The target is a phage gp6-like head-tail connector protein, possibly a single domain of it. The site is mostly helical, with a hydrophobic surface bordered by charged side chains.

Target sequence: MTAPVSLTEAKLFLRVEHEAEDGLIQTLIDAARARVEGEVGLCLTSTSPAPLRLAVMMLVMRAYERGDGEMSAAPVEGWIAPYRVVRL

The starting design is a 64-residue minibinder: PDVPENLIREMLETASGATILRQIDEHAAAVAAEDARFEPGRRHPSRAQRMVARMRRTLHRLLQ

Computed backbone of the complex, before any changes:
């Protein structure tokens, strides 16, 4: 399975043209993916619905801007809610 | 100024432009509120705020 957001895609989204922060950005991708997966209750891949993949990218961008890595899902709730798995 | 145009096109396959625009505007408000909480006194739009604005313009262009 491939990741829902690749390093290349994230860098294009962030408009980053250098390689100096590749490790940081990959770490942010992994964290954002895990956060969205936790919110919806299912695994994400490169074939996941576009709103979920966009949610991951938005979280990466927000964490990158802040520099602290915090992954609040509140800004992307509208995009992830329809896909949330009901456990009951 | 590139935006994730492909993702917006994919979203249009499953939702109306009006629905997506409303979601973008809601995200813009949430981003701005969170930015104000995290960095009070910021004078310039954040990268996230600028990207949401680009997404809005991209959606408008695709809808004509």
């Amino acid at each position: 399975m491939t990741a829902p957001v690749s390093l290349t895609e994230a860098k294009l989204f962030l408009r980053v043209e250098h390689e100096a922060e590749d490790g940081l950005i990959q770490t942010l991708i992994d964290a954002a993916r895990a956060r969205v997966e936790g919110e919806v209750g299912l695994c994400l891949t490169s074939t996941s619905p576009a709103p979920l993949r966009l949610a991951v990218m938005m979280l990466v961008m927000r964490a990158y801007e802040r520099g602290d890595g915090e992954m609040s899902a509140a800004p992307v709730e509208g995009w992830i809610a329809p896909y949330r798995v009901v456990r009951l | 100024p590139d935006v994730p145009e492909n993702l917006i096109r994919e979203m249009l396959e499953t939702a109306s432009g009006a629905t997506i625009l409303r979601q973008i505007d809601e995200h813009a408000a949430a981003v701005a509120a969170e930015d104000a909480r995290f960095e009070p006194g910021r004078r310039h739009p954040s990268r996230a705020q600028r990207m949401v604005a680009r997404m809005r313009r991209t959606l408008h262009r695709l809808l004509q």

Binder helix 1 lies against target F13 and the stretch from A50 to M57. Helix 2 covers target P75 and W79 and brings acidic side chains to target R62 and R66, while helix 3 reaches target F13, L54, M61 and E65. All structures and outcomes here are computed rather than measured, with binding judged from how the predicted interfaces score.

## Mutant 1: Q23W, V31I, F38R

With Q23W, V31I and F38R together on helix 2, the modelled interface deteriorates. Originally, Q23 rests on target W79, F38 rests on target R66, and V31 just grazes target R62 and P75. The mutant cannot be placed reliably, so no single mutation can be blamed. The start remains the running best.

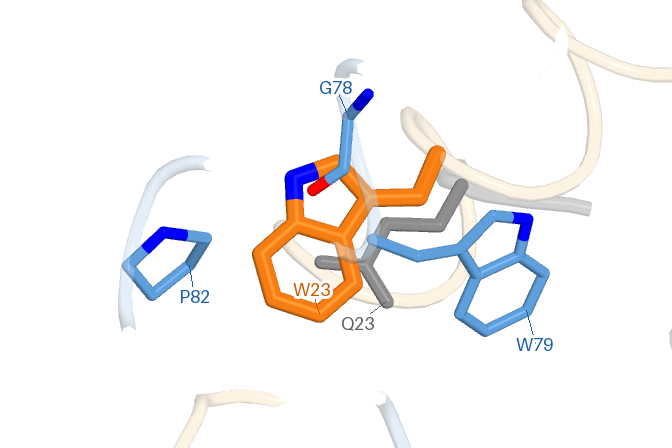
Binder Q23W beside target G78, W79 and P82, with the old side chain gray, the new one orange and target residues blue. Only one of the repeated predictions is pictured each time, with dashes for its possible hydrogen bonds; the text follows the consensus of the predictions, so the two can differ.

## Mutant 2: Q23R, H27R, F38R

The predicted effect of Q23R, H27R and F38R is strongly negative. Besides changing the partners of target W79 and R66 again, this removes H27, which hydrogen-bonds to target W79 and the P75 backbone. No dependable binding mode emerges. Plausibly, so much positive charge suits a helix facing target arginines poorly.

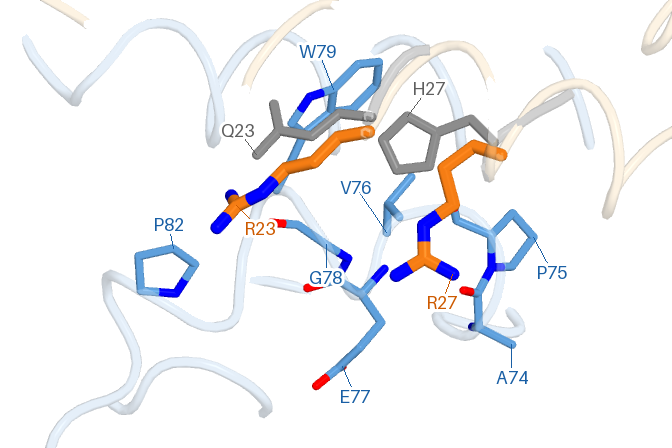
H27R and Q23R, overlaid on the earlier design's pose, near target P75, V76, E77 and W79.

## Mutant 3: P4L

P4L, on helix 1, leaves predicted binding essentially unchanged. Leucine leans on target F13 as proline does, and binder M55 picks up target M58 without evident benefit. Either nonpolar side chain seems adequate, and proline stays.

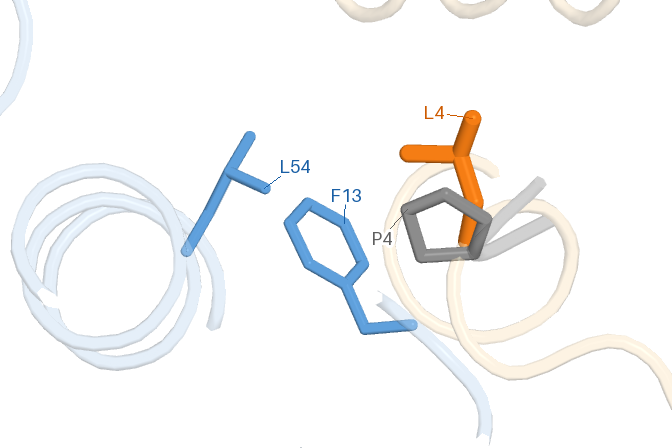
P4L with target F13 and L54.

## Mutant 4: F38W

F38W is computed to be roughly neutral. Both rings lie against target R66, and the larger one finds no new partner, suggesting that extra aromatic surface buys little here. The start is still the running best.

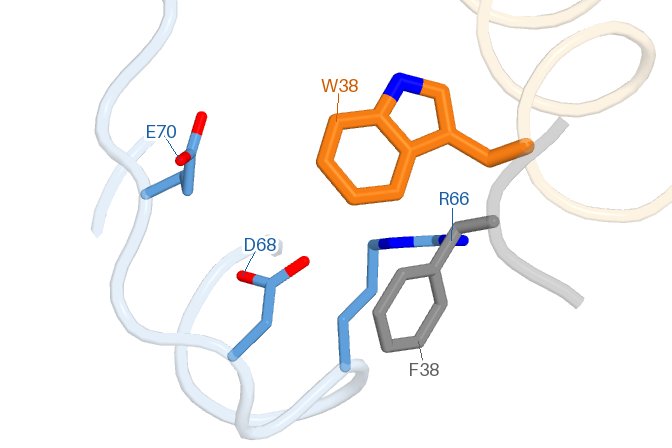
F38W near target R66, D68 and E70.

## Mutant 5: Q23E, H27A, F38R

Combining Q23E, H27A and F38R improves the modelled interface greatly. E23 keeps the packing against target W79 and adds a hydrogen bond, as suits a carboxylate near an indole NH. A27 gives up histidine's hydrogen bonds but still touches that ring, and binder V31 settles onto target P75. R38 stays against target R66 despite their like charges and forms a salt bridge with target D68. Binder M11 and R54 lose their packing on target W79 and R15, respectively.

The smaller residue at 27 may let helix 2 seat better, but the contributions cannot be separated, and F38R also appears in both earlier unfavorable mutants. All three mutations are carried forward in the new running best.

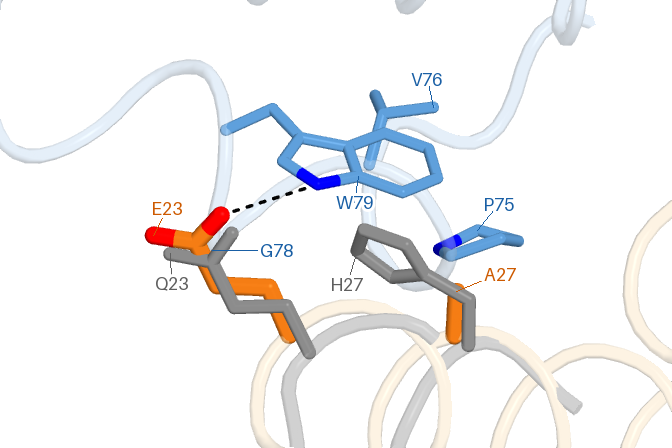
H27A and Q23E beside target P75, V76, G78 and W79.

## Mutant 6: Q49R

Predicted affinity rises with Q49R, on helix 3. Neither glutamine nor arginine makes a persistent contact with the target, but binder E39, in a loop, gains a salt bridge to target R66. The effect is therefore probably indirect, perhaps a small adjustment of that loop. Q49R joins the running best.

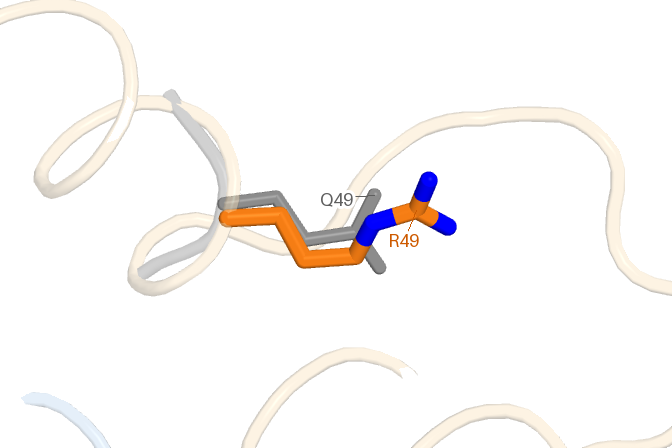
Q49R, with no target residue near enough to be drawn.

## Mutant 7: E10Y

E10Y sharply reduces predicted binding. On helix 1, E10 sits against target A50 and pairs with target R53, whereas the tyrosine mutant has no trustworthy placement. Tyrosine cannot supply that salt bridge, which may help anchor the helix. E10 is retained.

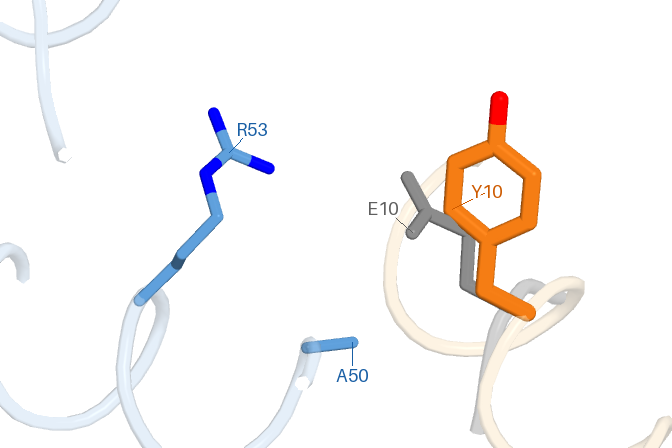
E10Y with target A50 and R53.

## Mutant 8: M51V

On helix 3, M51V is computed to be highly unfavorable. Valine still touches methionine's partners, target F13 and M61, but the surroundings shift: binder A48 gains target M61 and E65, while binder R47 loses target Y64. A short, branched side chain probably fills this hydrophobic space less well than a long, flexible one.

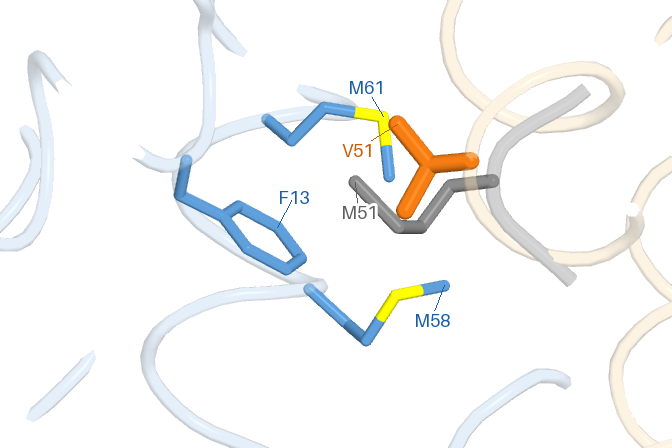
M51V among target F13, M58 and M61.

## Mutant 9: R47K, A48Q, R54A

The modelled interface deteriorates badly with R47K, A48Q and R54A. R47 hydrogen-bonds to the backbone of target L14 and lies along target M61, Y64 and E65, of which lysine keeps only the packing on E65. Q48 adds target M58 and M61 and a hydrogen bond to target R62, and A54 removes a positive charge near target R15. Meanwhile binder V3 and L7 both lose target M57. Losing the arginine network and loosening helix 1 are both plausible causes, though neither is isolated.

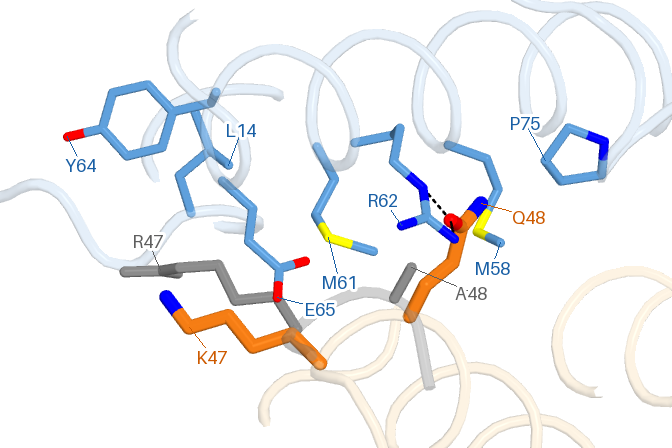
R47K and A48Q with target L14, M58, M61, R62, Y64 and E65.

## Mutant 10: A27Q

Predicted affinity falls steeply with A27Q. Glutamine keeps alanine's contact with target W79 and adds a hydrogen bond to the backbone of target V76. However, binder E23 leaves target W79 entirely, and binder E34 loses its hydrogen bond to target S72. The longer side chain appears to make its own contacts at the expense of the rest of helix 2, and alanine stays.

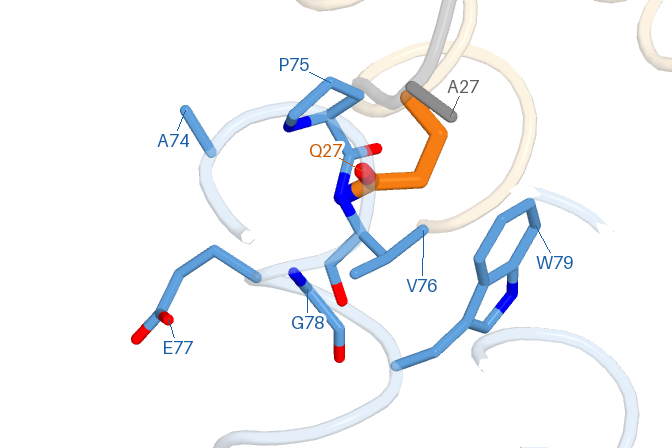
A27Q beside the target stretch from A74 to W79.

## Mutant 11: M11Y

M11Y has a large negative predicted effect. Tyrosine preserves methionine's packing on target P51 and L54 and reaches target W79 with a hydrogen bond. Binder E23 loses its own bond to that tryptophan, so the two may compete for the indole NH. Binder E10 and R47 also slip off target A50 and Y64, respectively.

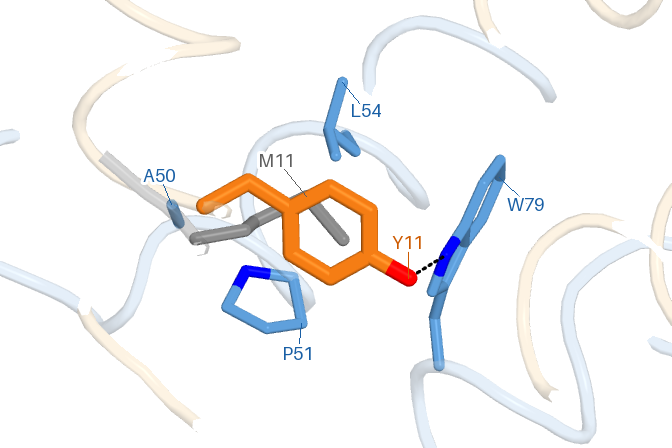
M11Y near target A50, P51, L54 and W79.

## Mutant 12: E34M

Predicted binding is much reduced by E34M. The glutamate forms a salt bridge with target R62, hydrogen-bonds to target S72 and touches target P75. Methionine still lies against the arginine and proline but makes neither polar interaction, which suggests that the carboxylate is what matters.

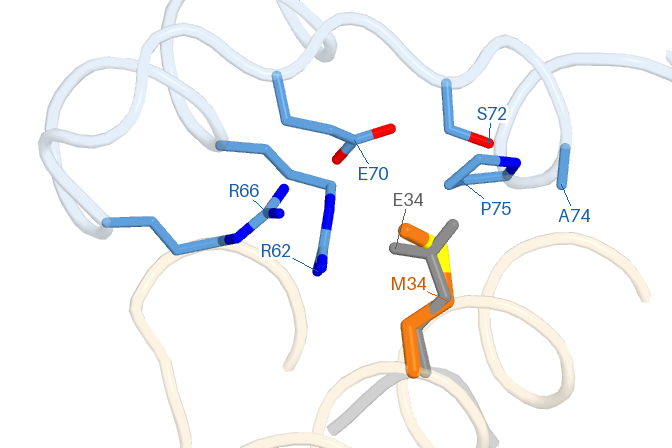
E34M with target R62, R66, E70, S72 and P75.

## Mutant 13: M11N, E34W, M55L

Together, M11N, E34W and M55L are computed to be very unfavorable. They alter every helix, replacing the methionine on target P51 and L54, the glutamate at target R62, and the methionine on target L54 and W79. The resulting complex is too uncertain to read contacts from. Hydrophobic packing and charge pairing may both suffer.

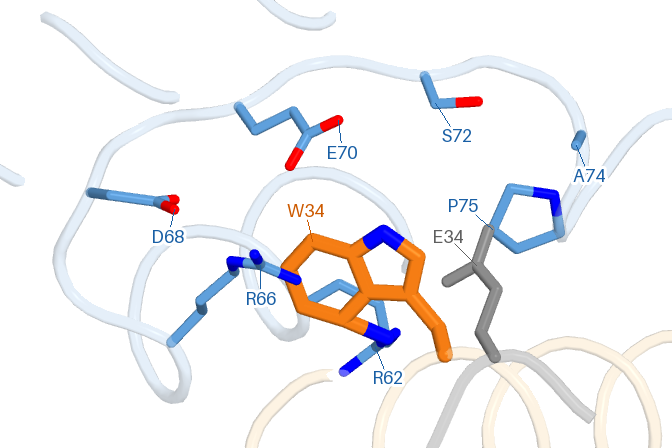
E34W near target R62, R66, D68, E70, S72 and P75.

## Mutant 14: M51A

With M51A, the modelled interface deteriorates severely. Alanine remains in touch with target F13 and M61, and binder V3, A48 and V52 even gain partners, so the contacts alone do not explain the result. Taken with M51V, it suggests that this position needs methionine's length and volume.

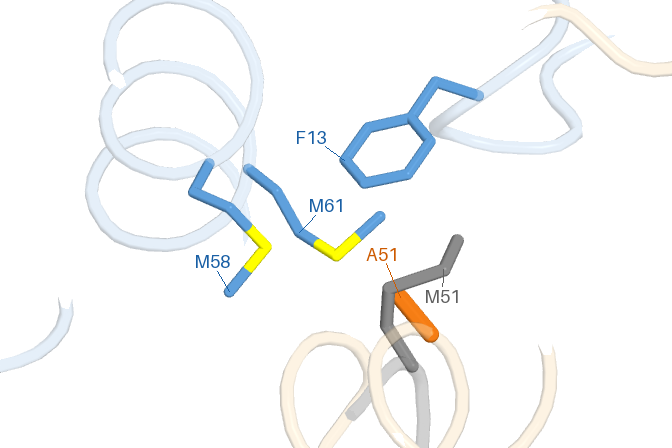
M51A among target F13, M58 and M61.

## Mutant 15: A27L, A30P, V31R

Predicted affinity drops markedly with A27L, A30P and V31R. In the running best, A27 meets target W79 while A30 and V31 cover target P75; the mutant finds no convincing arrangement on the target. Proline may distort helix 2, and the larger side chains may crowd a close-fitting face, but their shares are unknown.

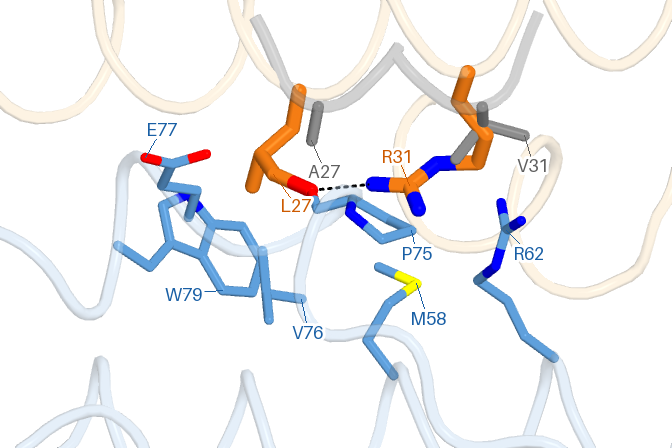
A27L and V31R with target M58, R62, P75, V76 and W79.

## Mutant 16: A48Y

For A48Y, the predicted effect is strongly negative. Tyrosine keeps alanine's contact with target R62 and adds target M58, but binder V3 and L7 lose target M57, and L7 also leaves target A50. Helix 1 loosens similarly in the mutant containing A48Q, so bulk at 48 may tilt the binder on the site.

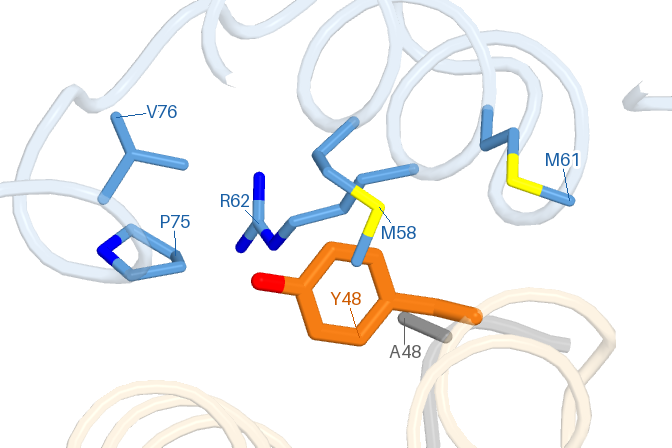
A48Y beside target M58, M61, R62, P75 and V76.

## Mutant 17: E34W

E34W on its own greatly reduces predicted binding. Tryptophan spreads over target R62, E70, S72 and P75 without glutamate's salt bridge or hydrogen bond, and binder E23 loses its bond to target W79. As with E34M, packing seems a poor substitute for the carboxylate. The running best stands.

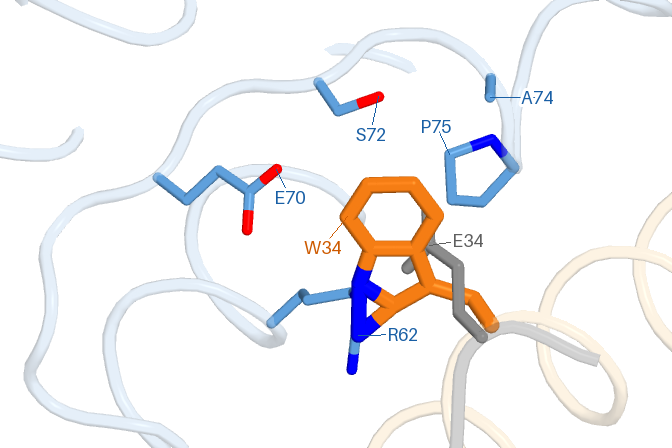
E34W with target R62, E70, S72, A74 and P75.

## The final design

The overall best is mutant 6, which carries Q23E, H27A, F38R and Q49R. Its interface is modelled with confidence, and its predicted binding is much improved over the start.

Final sequence: PDVPENLIREMLETASGATILREIDEAAAAVAAEDARREPGRRHPSRARRMVARMRRTLHRLLQ

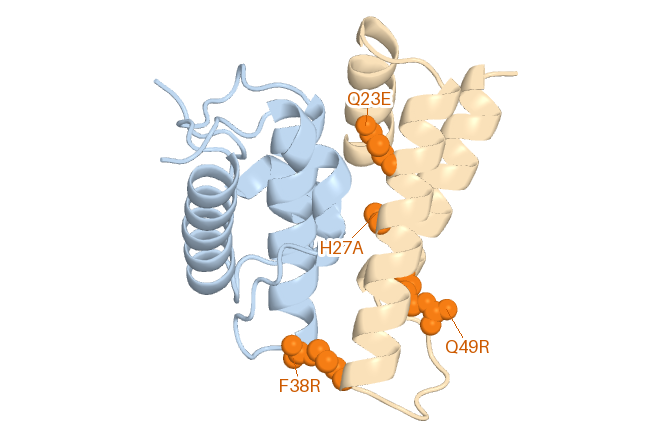
The final complex, with the target pale blue, the binder pale orange and side chains that differ from the start as orange spheres.

## What this target wants

On the target's hydrophobic surface, the predictions favor aliphatic side chains and flexible methionines: binder L7 against target L54 and M57, M11 against target P51 and L54, M55 against target L54 and W79, and M51 against target F13 and M61. Of these, only positions 11 and 51 are tested individually.

Around that surface they favor specific polar partners, most clearly glutamate at binder 10 for target R53 and at binder 34 for target R62 and S72, with binder D35 and E39 adding acids near target R66. Support for E23 at target W79, R38 at target D68 and E70, and R47 at the target L14 backbone comes only from combined mutations. Arginine at binder 49 appears to help indirectly.

The predictions also favor keeping binder positions 27 and 48 as small as alanine. They argue against shortening M51, putting tyrosine at 11, or trading the glutamates at 10 and 34 for uncharged bulk. On this target, a larger side chain that gains local contacts often costs established ones elsewhere.